Engineer: A lone tryptophan marks this mostly strand-built site on an S-adenosylmethionine decarboxylase family protein from Haloarcula.

The target is MRESEVRVCDVFGVPPAVLRERDGLMSRLTDACEDAGLTILDEVHHDFESGGEGFTSVLLLVESHLAVHTWPEEEYVALTLDTSWQRDLTAELVDEMLAEIPHDSVTVETVTRQPKR

The starting minibinder is GEPPSSAIIEEAESLLEFAAELEERIEERLAEEGEEEGEEFVEEVAEEIEELLEQVEEAETEREQIRLFIRMRLLVALLLEFLKRLELRRRRQ

Backbone model:
Amino acid sequence: MRESEVRVCDVFGVPPAVLRERDGLMSRLTDACEDAGLTILDEVHHDFESGGEGFTSVLLLVESHLAVHTWPEEEYVALTLDTSWQRDLTAELVDEMLAEIPHDSVTVETVTRQPKR
Amino acid sequence: GEPPSSAIIEEAESLLEFAAELEERIEERLAEEGEEEGEEFVEEVAEEIEELLEQVEEAETEREQIRLFIRMRLLVALLLEFLKRLELRRRRQ
Repeated sequence: MRESEVRVCDVFGVPPAVLRERDGLMSRLTDACEDAGLTILDEVHHDFESGGEGFTSVLLLVESHLAVHTWPEEEYVALTLDTSWQRDLTAELVDEMLAEIPHDSVTVETVTRQPKR
Repeated sequence: GEPPSSAIIEEAESLLEFAAELEERIEERLAEEGEEEGEEFVEEVAEEIEELLEQVEEAETEREQIRLFIRMRLLVALLLEFLKRLELRRRRQ
């Protein structure tokens, strides 16, 4: 039976400077992934000029990806980790990544992807 | 190295087809919001995906095909995440 879980993290109250410094933030999150034993196959980043100059980054993992979206003008990060083969490691990794992001509050939701209805 | 694989080409063609679907959905969302910034971004990513397919078709080894295919997967994921970013921005507006 196939199961697929995604951790959706909404992170609030993050200093705007942290959210504009893509290399700094993503280096720390990349390190957390590698320390957890994940292999990063490739990565891509896009910086937006509009709004508060946030960014979107995607790390491609062996069978999943990590997505990070920042909105400095809203002090907000949306972080999504899809690691359907590594459910137990997913929760621990999320905790480690959130420790790298100064924040006031966070909500973490587990979303189960349904292969078909 | 191993010779090039037609199976990898077929998978890359399927990725391009999915990327085209994502591009269409992104364009619909951008039109709804009157956004122009994302249009150039999406066009550039879609063009790179098309160029990667051509390189997969021309690759002389399976290892080169796999490297190019991995990059294609990443760019398709980027399109998917951009669509999600647009939906998240709309939810907060």

What are we judging by?

Analyst: Predictions, since every structure and binding outcome here is computed rather than measured. The binder lays its third helix across the target's strands, reaching from target D42 to that tryptophan, W71.

Engineer: In the first trial, how does A77I stack up against the starting binder?

Analyst: Far ahead in predicted binding. On helix 3, alanine only grazes target V58, while isoleucine rests against V58 and H65. The larger hydrophobic group probably fills a gap, although binder R73 loses touch with target L60. A77I carries forward.

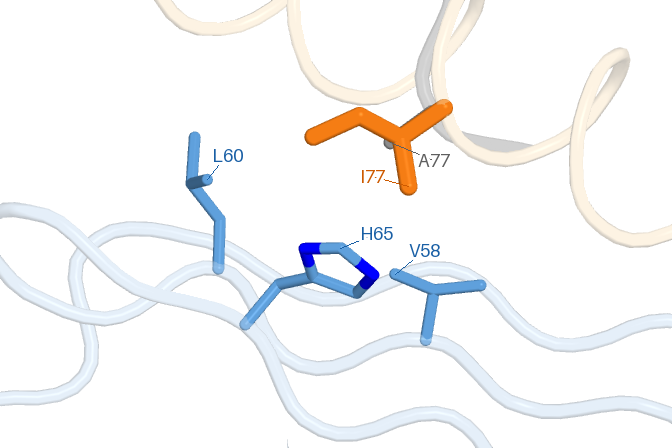
A77I beside target V58, L60 and H65, with the old side chain gray, the new one orange and target residues blue. Dashes in these pictures mark polar contacts in a single prediction; only those that persist from model to model count as bonds in the text.

Engineer: Is E35Q+R85S a downgrade from the best design so far?

Analyst: Yes, a large predicted downgrade, with no reliable placement. Loop residue E35 only skims target S50, but R85, on helix 3, hydrogen-bonds to target T56 and the backbone of F55 and T70. Serine's short reach is the likelier problem.

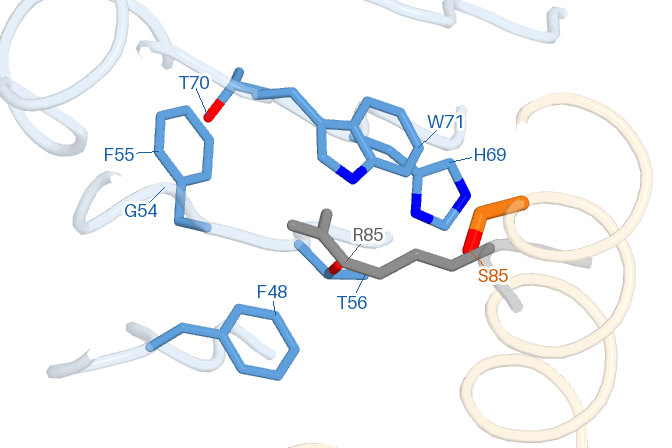
R85S near target F48, F55, T56, T70 and W71.

Engineer: What's the binding outcome of F18Y+L74Y?

Analyst: A steep predicted reduction, and the docking becomes uncertain. F18, on helix 1, has no lasting target contact. L74, on helix 3, nestles among target D42, E43, V44, V58 and L60, where tyrosine may be too bulky.

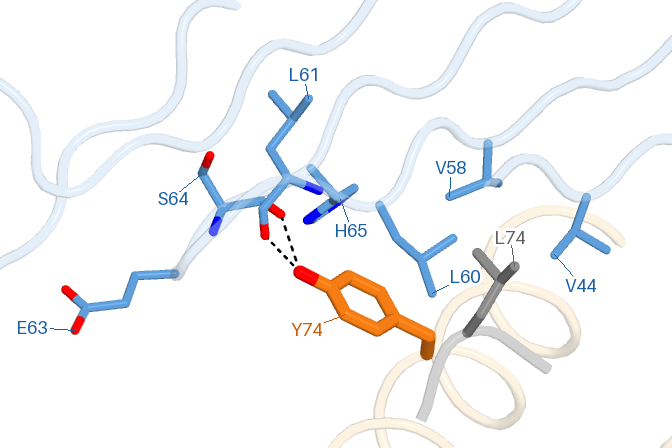
L74Y near target V44, V58 and L60.

Engineer: Would I70W+E81D bind better or worse?

Analyst: Much worse, by prediction, with no dependable binding arrangement. On helix 3, I70 touches target L41, and E81 hydrogen-bonds to target H65 and H69. Either the bulky ring or the shortened acid could be responsible.

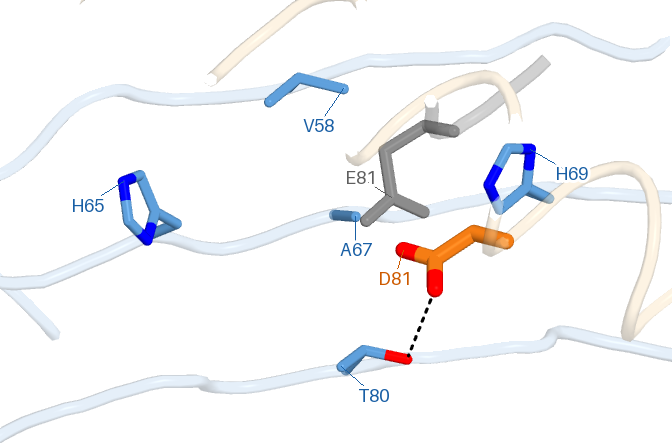
E81D near target H65, A67 and H69.

Engineer: Tag F41T+R92H as better, worse or tie.

Analyst: A predicted tie. On helix 2, threonine touches target H46 as phenylalanine does. At the end of helix 3, histidine stays against target E74 but gives up arginine's salt bridge there and its contacts with W71 and Y76. That bridge seems dispensable, though new contacts from binder F82 may compensate. Neither replacement is kept.

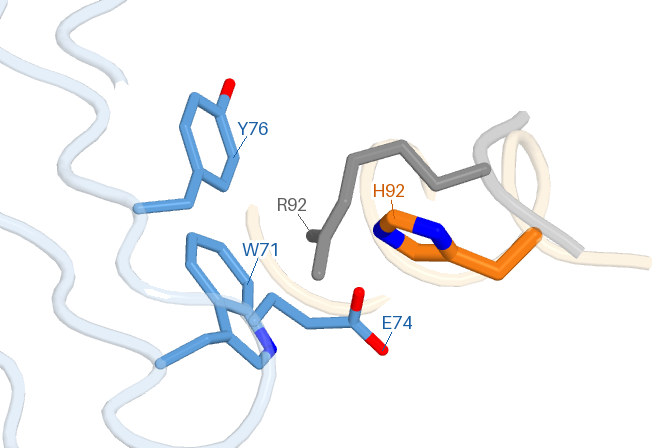
R92H near target W71, E74 and Y76.

Engineer: How does L75H compare with the best design so far?

Analyst: Far behind in the prediction. This helix 3 leucine just brushes target V44, and histidine makes no lasting contact. Binder R71 also loses its hydrogen bond to the target's E43 backbone. Such small changes hardly explain the drop; perhaps leucine supports the binder's own fold.

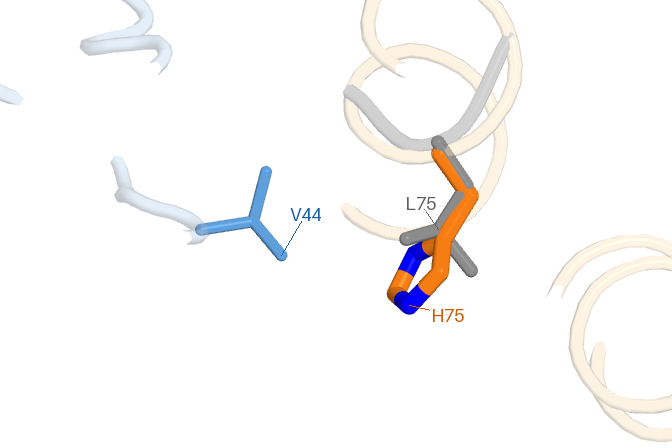
L75H near target V44.

Engineer: Should E81Q+R85M count as a downgrade?

Analyst: Yes, a severe one in modelled binding, with no trustworthy placement. Both helix 3 replacements roughly preserve length but remove charge, and methionine cannot supply arginine's hydrogen bonds. Shape alone appears insufficient for this pair.

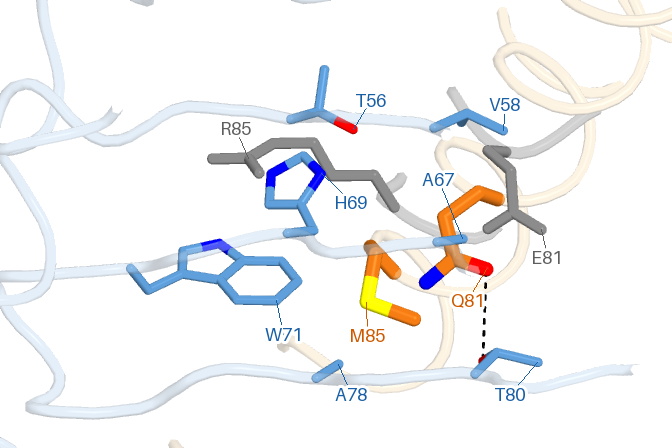
E81Q and R85M near target T56, H69 and W71.

Engineer: What does R71K+E81I+R85S do to binding?

Analyst: It brings a large predicted reduction and an unresolved position on the target. R71, on helix 3, forms a salt bridge with target D42. Lysine retains that positive charge, but isoleucine and serine probably forfeit the hydrogen bonds around target H69 and T56.

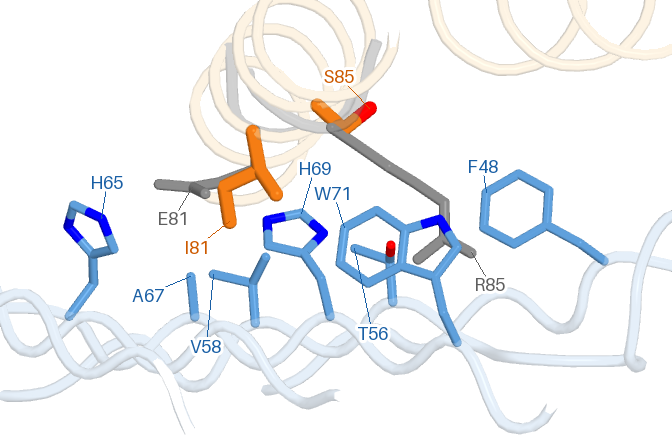
E81I and R85S, laid onto the earlier design's pose, near target T56, H65, H69 and W71.

Engineer: Would R71L alone bind better or worse?

Analyst: Far worse, as computed. Leucine scarcely reaches target D42, losing both the salt bridge and the bond to E43's backbone. This acidic edge seems to want a positive, hydrogen-bonding partner.

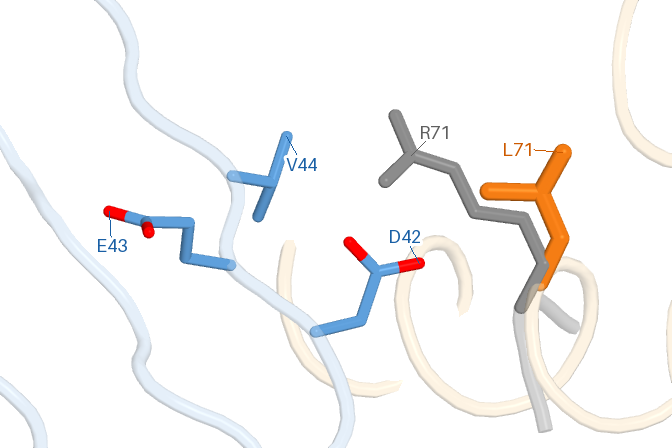
R71L near target D42, E43 and V44.

Engineer: Better, worse or tie for L75V+I77L+E81K?

Analyst: Worse by a wide predicted margin, with no settled arrangement. On helix 3, two replacements stay hydrophobic, while lysine reverses the charge facing target H65 and H69. I suspect the reversal, but the effects aren't separated.

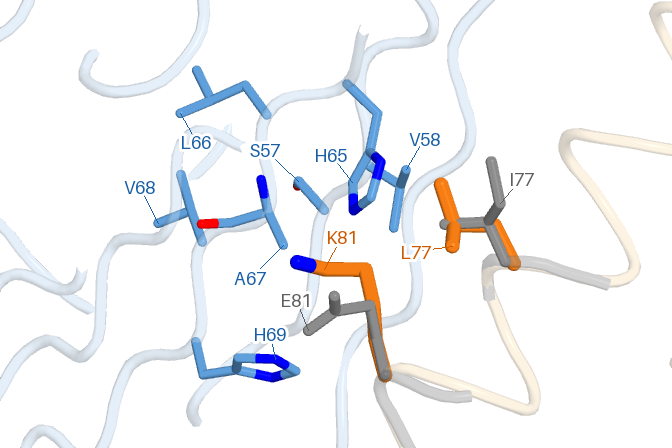
I77L and E81K, laid onto the earlier design's pose, near target V58, H65 and H69.

Engineer: Where does E35A+R71K+E81A stand against the best design so far?

Analyst: Far behind in predicted binding, and its placement is doubtful. Alanine at 81 cannot hydrogen-bond to the target histidines. The shortened loop residue and the lysine opposite target D42 may also contribute.

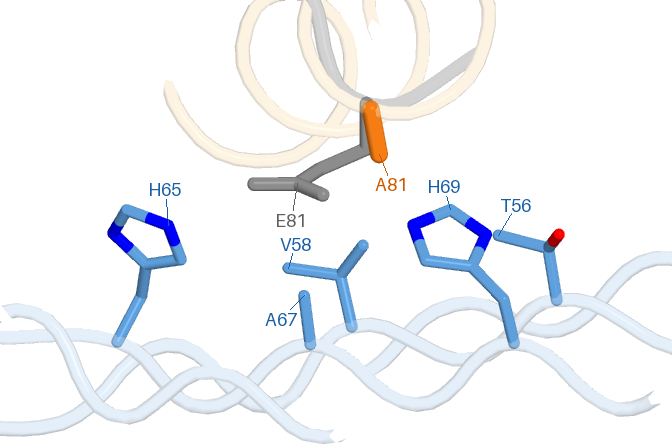
E81A, laid onto the earlier design's pose, near target H65, A67 and H69.

Engineer: Is F18E+E37L+R85Y a step down?

Analyst: Yes, a large predicted one. Tyrosine preserves R85's contacts with target F48, H69 and W71 but none of its hydrogen bonds. In the loop, leucine drops E37's bonds to target E49 and S50. Position 18 stays off the interface, though a charge there could disturb the fold. The lost bonds are plausible causes.

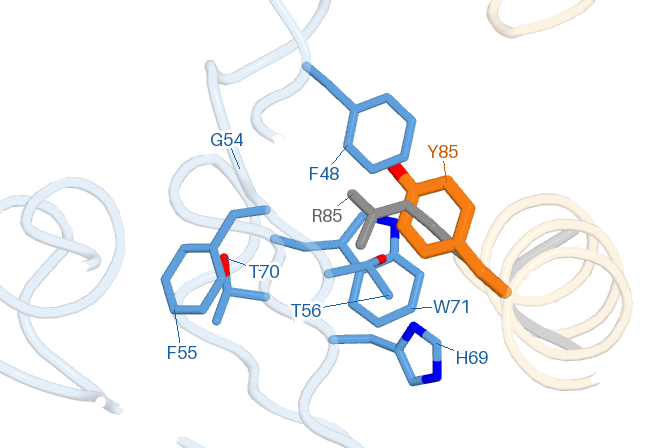
R85Y near target F48, T56, H69 and W71.

Engineer: What's the outcome of I77N+K84N+R92Y?

Analyst: A sharp reduction in expected binding, without a credible docked position. Along helix 3, K84 only grazes target T80, and R92 has already been replaced in a tie. That points toward polar asparagine displacing isoleucine beside target V58.

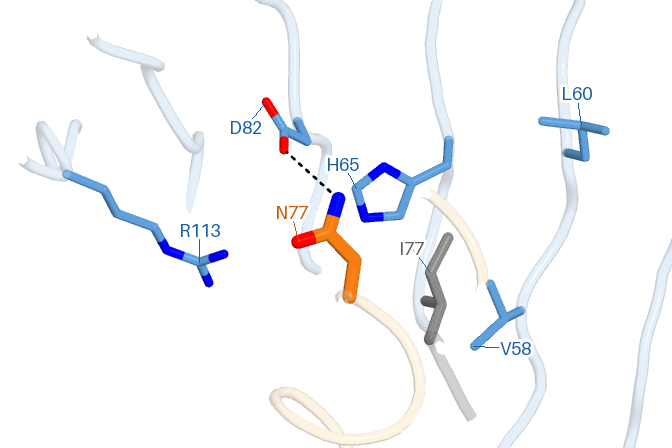
I77N near target V58, L60 and H65.

Engineer: Does E81D by itself bind better or worse?

Analyst: Much worse in the prediction, again with uncertain docking. Aspartate keeps the charge but is one carbon shorter, so reach toward target H65 and H69 appears essential. This alone could account for the I70W+E81D result.

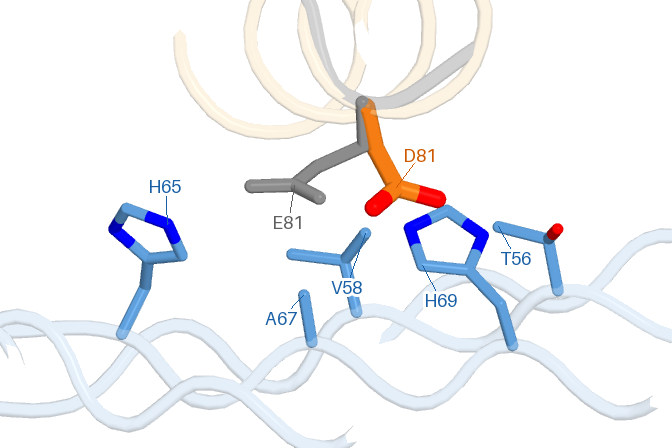
E81D, laid onto the earlier design's pose, near target H65, A67 and H69.

Engineer: Which tag fits G38V+I70N: better, worse or tie?

Analyst: Better, as predicted. Valine gives the loop a hydrophobic contact with target F48 that glycine lacks, while asparagine on helix 3 touches target L60 instead of L41. Binder R85 gains a bond to the target's E53 backbone, and binder E37 loses its bonds to target E49 and S50, so those look expendable. Both replacements carry forward and share the credit.

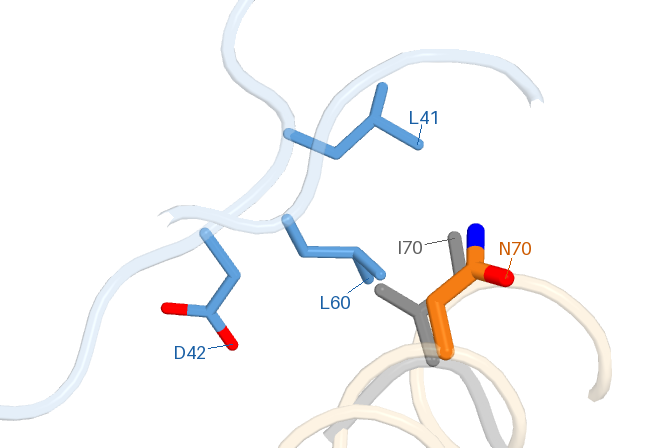
I70N near target L41, D42 and L60.

Engineer: How does I77N+R89V fare against this new best design so far?

Analyst: It falls far behind in modelled binding. Asparagine hardly reaches target V58 and H65, and binder R85 loses its new bond. Valine, late in helix 3, adds a contact with target W71 that arginine lacks. The loss of hydrophobic filling at 77 probably outweighs it.

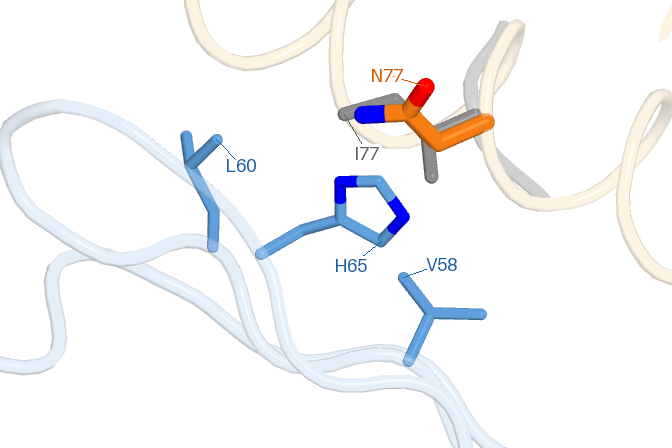
I77N beside target V58, L60 and H65.

Engineer: Would you call F18Y+E23F+L78F a downgrade?

Analyst: No, a predicted upgrade. On helix 3, L78 touches only target V44, whereas phenylalanine spreads across V44, H46, T56 and V58. Binder E39 gains a hydrogen bond to target H46, and binder F41 and L75 settle against V44, though binder V38 leaves target F48. The broad ring is the likeliest cause, but the helix 1 replacements, both off the interface, could act indirectly. All three carry forward.

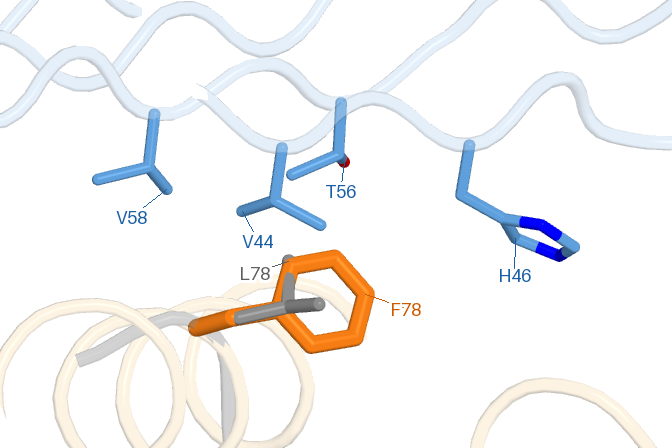
L78F near target V44, H46, T56 and V58.

Engineer: What happens to binding with L74N?

Analyst: A large predicted reduction. Asparagine adds hydrogen bonds to target D42 and the V58 backbone, yet sits beside greasy V44 and L60, and binder E39 and R85 each lose a bond. Burying a polar amide here probably costs more than its bonds return.

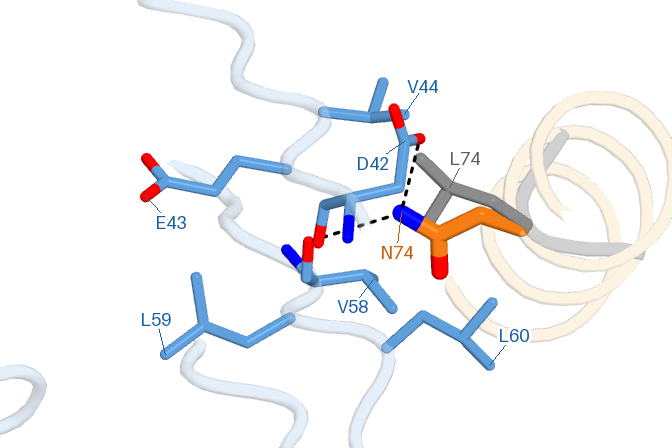
L74N near target D42, V44, V58 and L60.

Engineer: Would E33L+F41T+F82I bind better or worse?

Analyst: Neither; it is predicted to be about the same. Position 33, on helix 1, stays clear of the target. Threonine at 41 gives up target V44 but hydrogen-bonds to H46. On helix 3, isoleucine at 82 trades target F48 for T56, while binder V38 returns to F48. These exchanges may cancel, and none is kept.

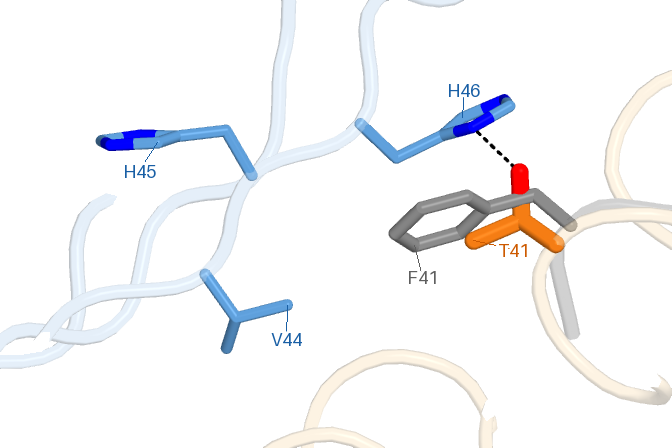
F41T near target V44, H45 and H46.

Engineer: Which design comes out best overall?

Analyst: The one carrying F18Y+E23F+G38V+I70N+A77I+L78F, with a confidently modelled interface and far better predicted binding than the start.

Its sequence is GEPPSSAIIEEAESLLEYAAELFERIEERLAEEGEEEVEEFVEEVAEEIEELLEQVEEAETEREQIRLFNRMRLLVIFLLEFLKRLELRRRRQ

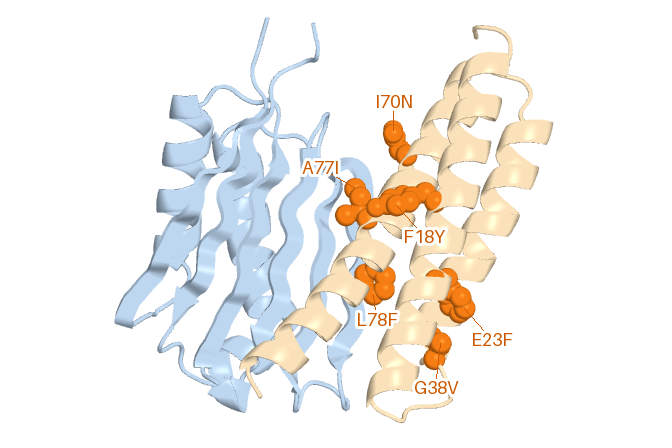
The final complex, with the target pale blue, the binder pale orange and side chains that differ from the start as orange spheres.

Engineer: So what does this target want from a binder?

Analyst: The predictions favor a helix with a hydrophobic middle and long charged residues on either side. Binder L74, I77 and F78 cover the target patch around V44, V58 and L60, with L75 alongside. Binder R71 pairs with target D42, E81 reaches target H69, and R85 hydrogen-bonds to target T56 and nearby backbone. The evidence for R85 and F78 comes only from combined replacements.

Binder positions 41, 82 and 92 look more forgiving. The predictions argue against polar residues at 74, 75 or 77, leucine at 71, a shorter or otherwise altered acid at 81, and side chains at 85 that cannot reproduce arginine's hydrogen bonds.